A methionine on a loop of this bacterial cytochrome c, from Pseudomonadota, lies against two helices of the starting 82-residue minibinder, with a cluster of target histidines nearby. Every structure and binding effect described here comes from computation, and none from a laboratory test.

Target: MDIAEGKALYAENCASCHGAELEGQPDWRSPGPDGRLPAPPHDETGHTWHHPDSVLFDYTKLGGEALMAQRGMEFGSGMPGFGDSLTDQQIRNILGYIRSTWPEDVKQAQAERTKADNGAN

Starting binder: QKTLKEYAEELEKNPSYKAMEALWKAIQKNGEEAKKKFLRVMGLSEGATDPFYVIAAMAELFEKDPKLFKRKLREFKKVVRQ

This is the structural model for those sequences.
């Protein structure tokens, strides 16, 4: 895990929508007419840490629309996929950076979510 | 084929991310009335249909107040016809 590279990649690829301080867009809980939400925060006030690592990775790599379709759910998400421009390790480094900014109790809760997801079928 | 009531009961018994996803997937397949009923029960905007958001909202509620989450699942089971 390379957190410094993850921070640089976040600034380059994610911050324009999710905020340089991981704060997200204004009124991000207010869906538009098509059901799309503004980019949520990636800090503890958002929903990022409620997802297991596998979902966060796939969402970042494939994008929202492709991931939902792969999982049998239809939704025209506005979150792009980064798999064509970033390697798997670069995506893991971005997510590692995001995790590194969270309070310890949030990190532990998300890690337990990931552990439970790995054991569930 | 499982019913919406069965998906909700399974989630109530064993709250997991996969079970939350399975419930919402089934609700989407069922139609607009089921979506509106579930979103209303959960206290979410009826326009908040992004699965990534809805599943996280379930996970958040379970993490913050598991008893309330389970009560809302029971409420949902009462209002659906399947």
């Amino acid at each position: 895990m390379d957190i410094a590279e993850g921070k640089a990649l976040y600034a380059e690829n994610c911050a324009s929508c999710h905020g340089a301080e991981l704060e997200g867009q204004p009124d991000w809980r207010s869906p538009g007419p098509d059901g799309r939400l503004p980019a949520p925060p990636h800090d503890e006030t958002g929903h990022t840490w409620h997802h297991p690592d596998s979902v966060l990775f796939d969402y970042t790599k494939l994008g929202g629309e492709a991931l939902m379709a792969q999982r049998g759910m239809e939704f025209g998400s506005g979150m792009p996929g980064f798999g064509d421009s970033l390697t798997d390790q670069q995506i893991r480094n971005i997510l590692g950076y995001i995790r590194s900014t969270w309070p310890e109790d949030v990190k532990q809760a998300q890690a337990e979510r990931t552990k439970a997801d790995n054991g569930a079928n | 084929q499982k019913t919406l009531k069965e998906y909700a009961e399974e989630l109530e018994k064993n709250p997991s991310y996969k079970a939350m996803e399975a419930l919402w997937k089934a609700i989407q397949k069922n139609g607009e009335e089921a979506k509106k009923k579930f979103l209303r029960v959960m206290g979410l905007s009826e326009g908040a249909t992004d699965p990534f958001y809805v599943i996280a909202a379930m996970a958040e509620l379970f993490e913050k107040d598991p008893k309330l989450f389970k009560r809302k699942l029971r409420e949902f089971k009462k209002v659906v016809r399947q």

Substituted residues always belong to the binder, and the partners they touch belong to the target. Each variant is built on, and compared with, the current lead, initially the starting binder.

## Asp50 and Tyr53

Do Asp50 to Met and Tyr53 to Phe improve predicted affinity? Loop residue Asp50 rests on Phe75, and Tyr53, in helix 4, on Trp28, Leu37 and His47. No, it is far poorer, and no reliable bound structure emerges. Losing either polar group could be responsible.

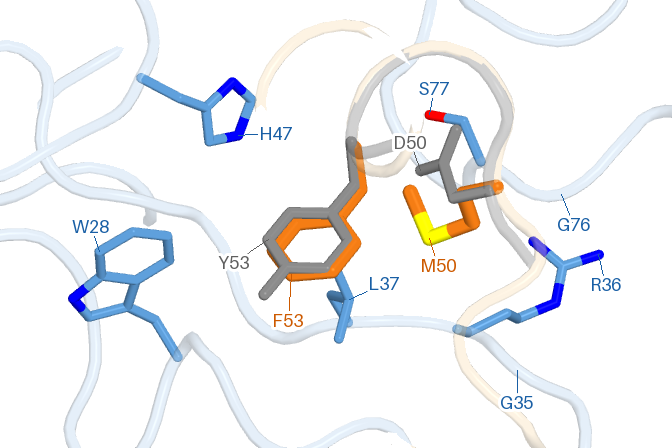
Asp50 to Met and Tyr53 to Phe near target Trp28, Leu37 and His47, with old side chains gray, new ones orange and target residues blue. Here and below, any dashes link polar atoms that lie close in one sampled model; some don't hold up in repeat predictions, and the text doesn't count them.

## Phe52 and Glu60

Is there any benefit from Phe52 to His and Glu60 to Leu? In helix 4, Phe52 lies against His51, Val55 and Tyr59, and Glu60 against His50. None: the pair is a large predicted liability, leaving the binder's placement uncertain. Histidine may be too polar for this largely hydrophobic patch.

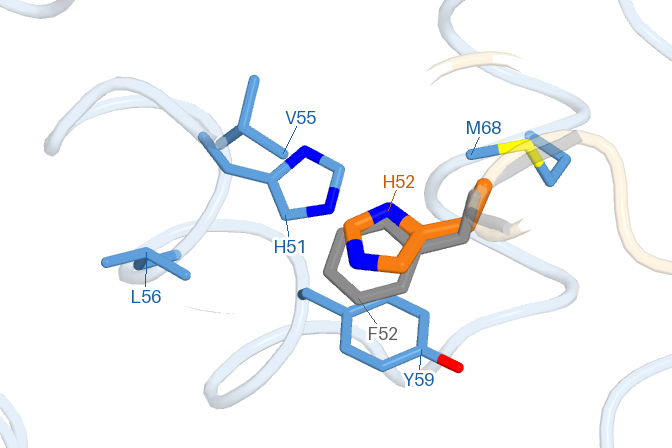
Phe52 to His beside target His51, Val55 and Tyr59.

## Pro51 and Ala59

What do Pro51 to Phe and Ala59 to Thr do to affinity? Pro51 nestles among Met68, Met73 and Phe75, while Ala59 grazes His50 and Arg113. They lower it sharply in the prediction. Thr59 hydrogen-bonds to His50, but binder Glu63 stops doing so, and Phe51 misses Phe75. The larger ring may fit poorly.

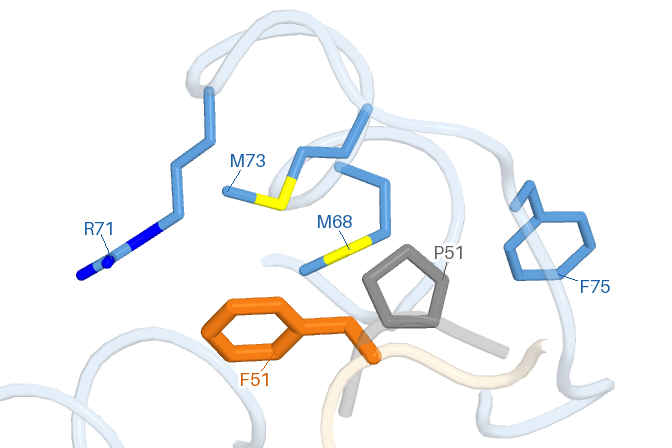
Pro51 to Phe among target Met68, Met73 and Phe75.

## Glu21, Tyr53 and Glu60

True or false: Glu21 to Leu, Tyr53 to Trp and Glu60 to Met change binding very little. Glu21, in helix 2, forms a salt bridge with Arg71; Tyr53 touches Trp28, Leu37 and His47, and Glu60 touches His50. False; predicted binding deteriorates greatly, with no dependable complex. Leucine cannot form that bridge, and tryptophan may crowd its neighbors.

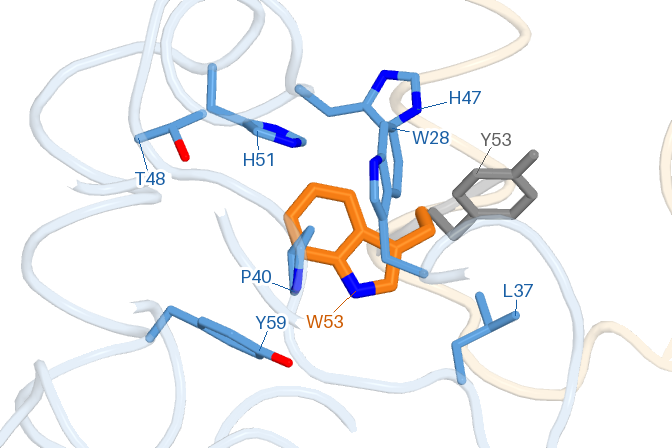
Tyr53 to Trp near target Trp28, Leu37 and His47.

## Tyr17, Tyr53 and Ala59

Do Tyr17 to Trp, Tyr53 to Phe and Ala59 to Leu give better affinity? Tyr17, in helix 2, hydrogen-bonds to His51 and touches Pro52, Val55 and Arg113. Tyr53 meets Trp28, Leu37 and His47, and Ala59 skims His50 and Arg113. No, predicted affinity is far poorer. Trp17 keeps the hydrogen bond and Leu59 gains packing, but Trp17 and Phe53 no longer pack against His51 and His47 respectively, perhaps loosening the hold on the histidines.

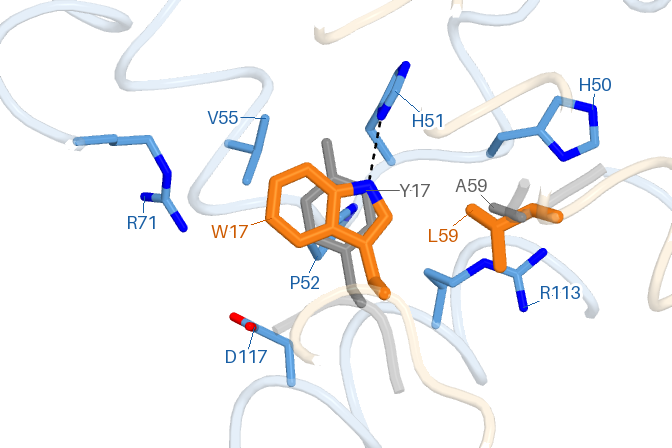
Tyr17 to Trp and Ala59 to Leu around target His50, His51 and Arg113.

## Lys18 and Lys25

Is anything gained from Lys18 to Pro and Lys25 to Gln? In helix 2, Lys18 forms a salt bridge with Asp117, and Lys25 hydrogen-bonds to the Arg71 backbone. No, they are a predicted liability. Both interactions disappear, a likely cause, although Gln25 still touches Gly72 and Met73. Proline may also strain the helix.

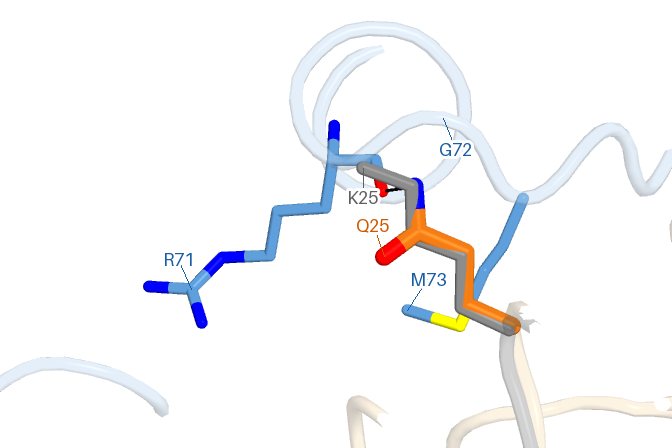
Lys25 to Gln beside target Arg71, Gly72 and Met73.

## Asp50, Ile55 and Phe62

What happens to affinity with Asp50 to Ala, Ile55 to Gly and Phe62 to His? Asp50 touches Phe75, Ile55 touches Met73, and Phe62 has no lasting partner. Predicted affinity plunges, and the binder finds no definite position. Glycine removes packing against the methionine and may weaken helix 4.

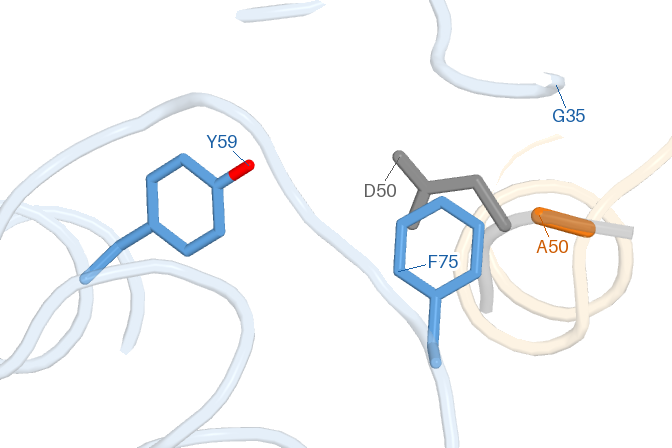
Asp50 to Ala near target Gly35, Tyr59 and Phe75.

## Tyr17, Ile55 and Ala56

True or false: Tyr17 to Met, Ile55 to Phe and Ala56 to Leu hardly matter. Tyr17 hydrogen-bonds to His51, Ile55 meets Met73, and Ala56 sits against His47 and His51. False; modelled binding is far worse, and the arrangement is unresolved. Added bulk on helix 4 and the missing tyrosine hydroxyl are both plausible causes.

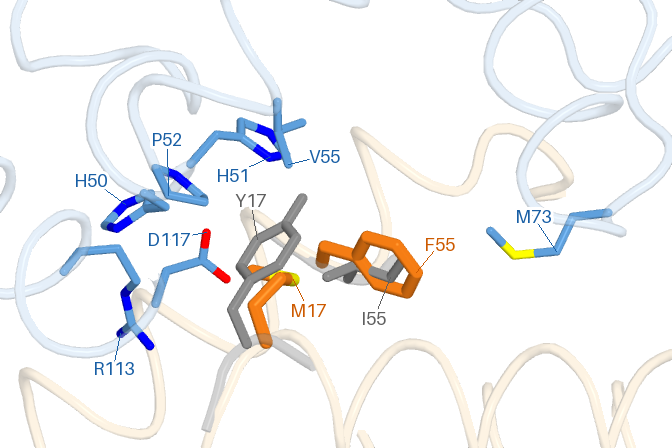
Tyr17 to Met and Ile55 to Phe, laid onto the earlier design's pose, near target His51 and Met73.

## Gln28, Leu39 and Thr49

Do Gln28 to Val, Leu39 to Phe and Thr49 to Ser improve affinity? Gln28 leans on Met73, Leu39 makes no steady contact, and Thr49 brushes Phe75. No, computed affinity is poorer. The other two positions keep their roles, but Val28 loses Met73, probably because it is too short.

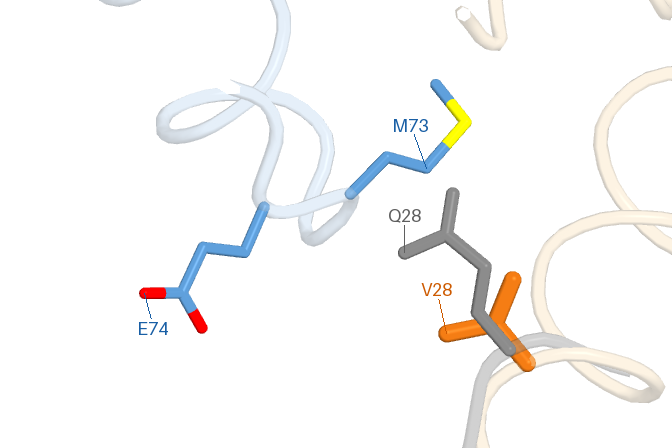
Gln28 to Val beside target Met73 and Glu74.

## Tyr17 and Ala48

Is there any benefit from Tyr17 to Ser and Ala48 to Glu? Tyr17 spans His51, Pro52, Val55 and Arg113, while Ala48 just reaches Pro31. None; the predicted penalty is large, with no trustworthy docking. Serine keeps a hydroxyl but presumably lacks the ring's reach and surface.

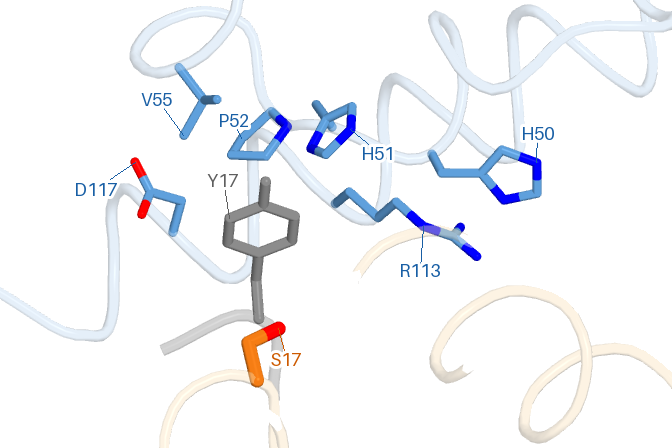
Tyr17 to Ser near target His51, Pro52, Val55 and Arg113.

## Gly47 and Phe52

What do Gly47 to Asn and Phe52 to Met do to affinity? Loop residue Gly47 grazes Pro31 and Gly35, and Phe52 covers His51, Val55 and Tyr59. They raise predicted affinity, and this variant becomes the current lead. Asn47 settles against Pro31 and Gly32. Met52 keeps the old partners, reaches Met68 and hydrogen-bonds to His51 through its backbone. A flexible hydrophobic chain may fit better than a ring, though either substitution could explain the gain.

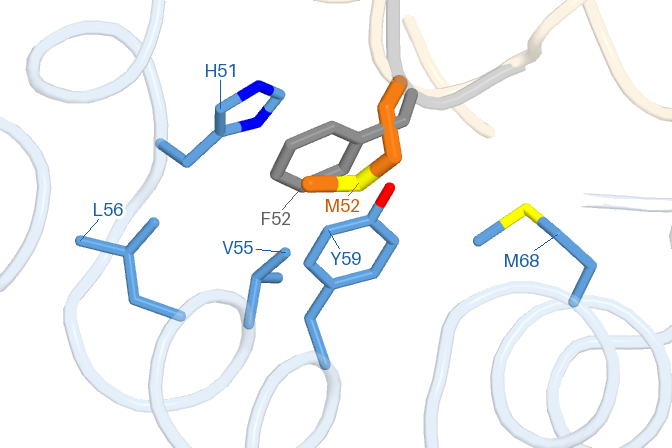
Phe52 to Met among target His51, Val55, Tyr59 and Met68.

## Glu21, Thr49 and Tyr53

True or false: Glu21 to Asp, Thr49 to Trp and Tyr53 to Met change little. Glu21 pairs with Arg71, Thr49 skims Asp34, Gly35 and Phe75, and Tyr53 contacts Trp28, Leu37 and His47. False; predicted binding deteriorates badly, with no convincing complex. Aspartate may fall short of Arg71, tryptophan may crowd the loop, and methionine lacks tyrosine's ring and hydroxyl.

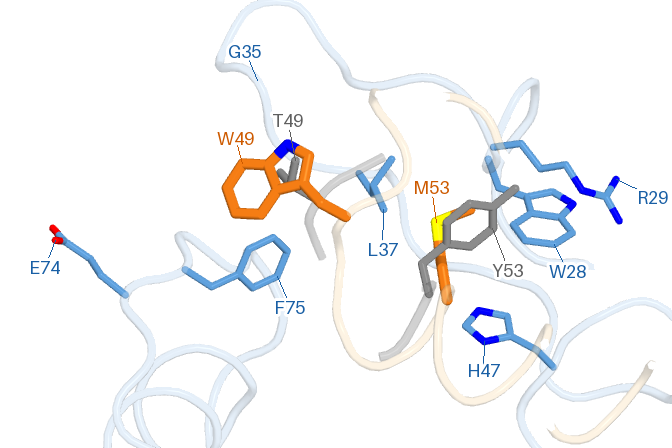
Tyr53 to Met and Thr49 to Trp near target Trp28, Leu37 and Phe75.

## Lys18, Pro51 and Glu63

Do Lys18 to Leu, Pro51 to Lys and Glu63 to Thr give better affinity? Lys18 pairs with Asp117, Pro51 meets Met68, Met73 and Phe75, and Glu63 pairs with Arg113. No, predicted affinity is far poorer and the binding mode unclear. Removing both salt bridges while putting a charge into a greasy patch is a likely explanation.

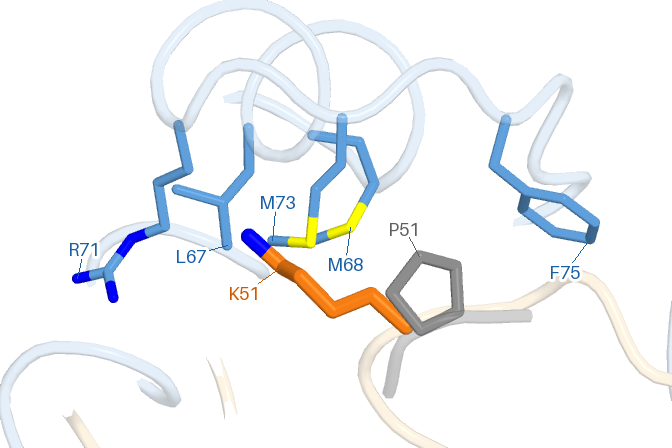
Pro51 to Lys, laid onto the earlier design's pose, among target Met68, Met73 and Phe75.

## Lys25, Ala56 and Glu63

Is anything gained from Lys25 to Arg, Ala56 to Gly and Glu63 to Asp? Lys25 hydrogen-bonds to the Arg71 backbone, Ala56 touches His47, and Glu63 engages His50 and Arg113. Yes, there is a predicted benefit, making this the current lead. Arg25 and Asp63 preserve those polar links, and Asp63 adds packing on Trp49 and His50. Gly56 makes only glancing contact, and binder Glu60 now hydrogen-bonds to His47, although Met52 loses its extra contacts. Smaller residues may let helix 4 settle closer, but no substitution is tested alone.

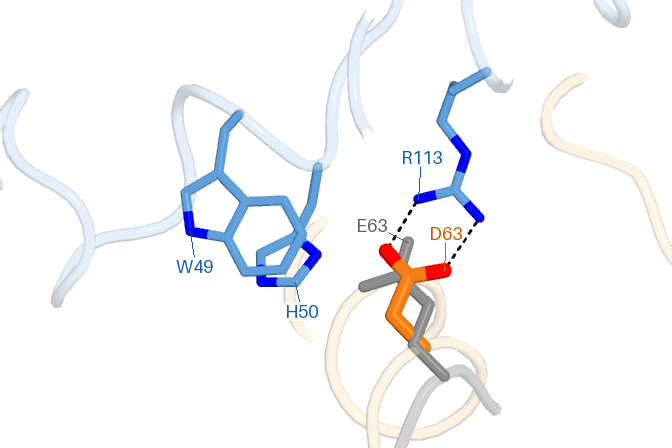
Glu63 to Asp beside target Trp49, His50 and Arg113.

## Tyr17, Arg25 and Glu60

What do Tyr17 to Phe, Arg25 to Ala and Glu60 to Ile do to affinity? Tyr17 hydrogen-bonds to His51 and Arg25 to the Arg71 backbone, while Glu60 engages Arg29 and His47. They lower the expected affinity greatly. All three replacements still touch the target, but these polar links vanish, suggesting that packing alone cannot compensate.

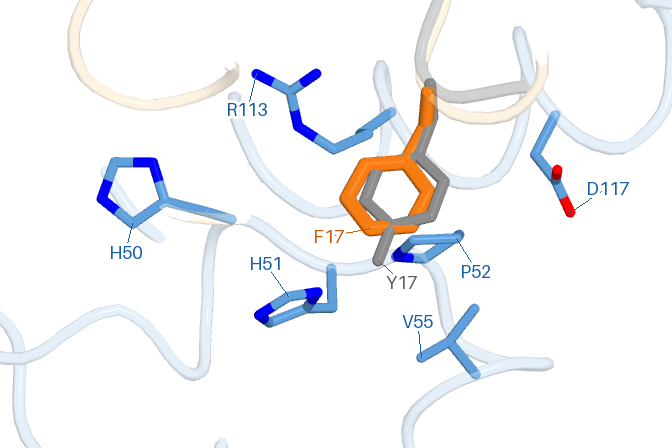
Tyr17 to Phe near target His51, Pro52 and Arg113.

## Glu21, Met52 and Asp63

True or false: Glu21 to Leu, Met52 to Arg and Asp63 to Asn barely affect binding. Glu21 pairs with Arg71 and Asp63 with Arg113, while Met52 lies on His51, Val55 and Tyr59. False; predicted binding falls steeply, without a credible bound structure. Both acids are gone, and arginine probably suits the hydrophobic patch poorly.

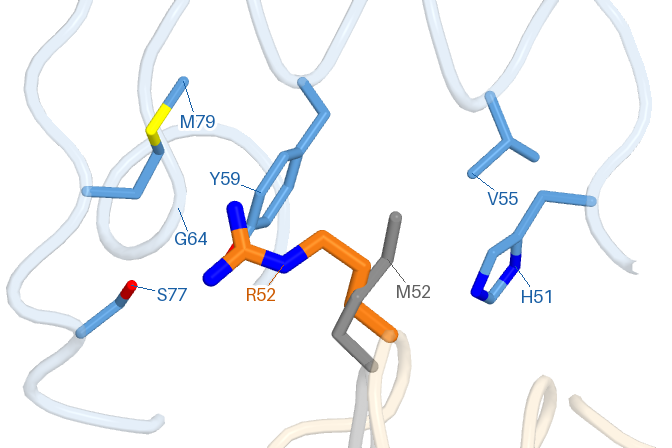
Met52 to Arg, laid onto the earlier design's pose, near target His51, Val55 and Tyr59.

## Lys18 and Arg25

Do Lys18 to Glu and Arg25 to Phe improve affinity? Lys18 pairs with Asp117, and Arg25 hydrogen-bonds to the Arg71 backbone. No, modelled affinity is far poorer. Glu18 loses Asp117, which likely repels it. Phe25 rests on Arg71 and Met73 but cannot donate the hydrogen bond.

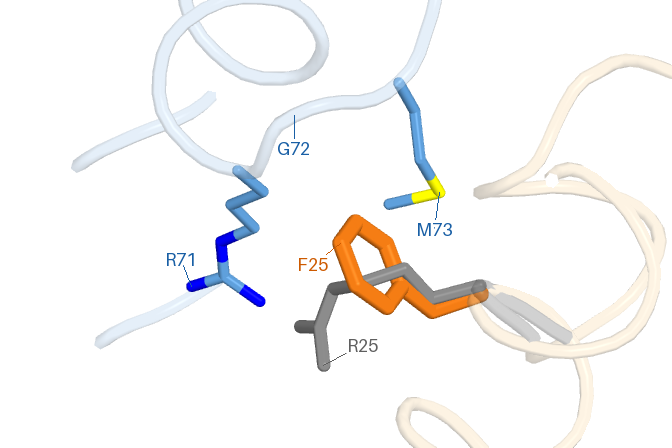
Arg25 to Phe beside target Arg71, Gly72 and Met73.

## What the target wants

The best design carries Lys25 to Arg, Gly47 to Asn, Phe52 to Met, Ala56 to Gly and Glu63 to Asp. It is predicted to bind far better than the starting binder, with a confidently modelled interface.

Final binder: QKTLKEYAEELEKNPSYKAMEALWRAIQKNGEEAKKKFLRVMGLSENATDPMYVIGAMAELFDKDPKLFKRKLREFKKVVRQ

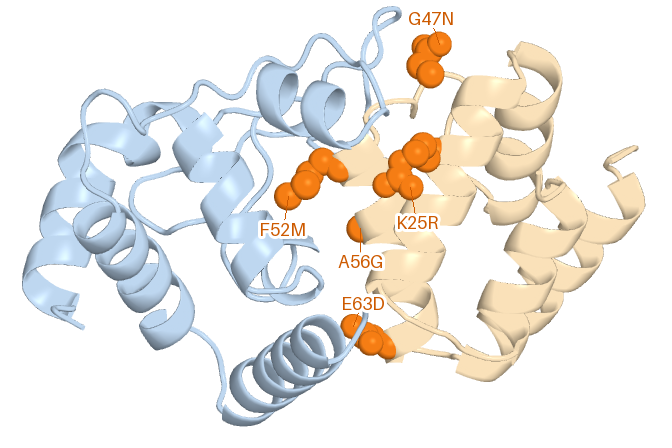
The whole final complex, with the target pale blue, the binder pale orange and side chains that differ from the start as orange spheres.

Because substitutions come in groups, each position's role is an inference. The predictions favor compact or flexible hydrophobic residues at the center: binder Pro51 and Ile55 against target Met73, and Met52 against Val55 and Tyr59. Binder Tyr17 and Tyr53 flank them, meeting target His51 and His47, and every variant replacing either fares much worse. A small residue suits binder position 56, while Gln28 and Asn47 reach the target's loops.

Around this center, the predictions favor complementary polar groups: binder Lys18 for target Asp117, Glu21 for Arg71, Glu60 for Arg29 and His47, Asp63 for Arg113 and His50, and a long donor such as Arg25 for the Arg71 backbone. They argue against trading these links for hydrophobic packing, placing charge at binder positions 51 or 52, and adding bulk along the contact face of helix 4.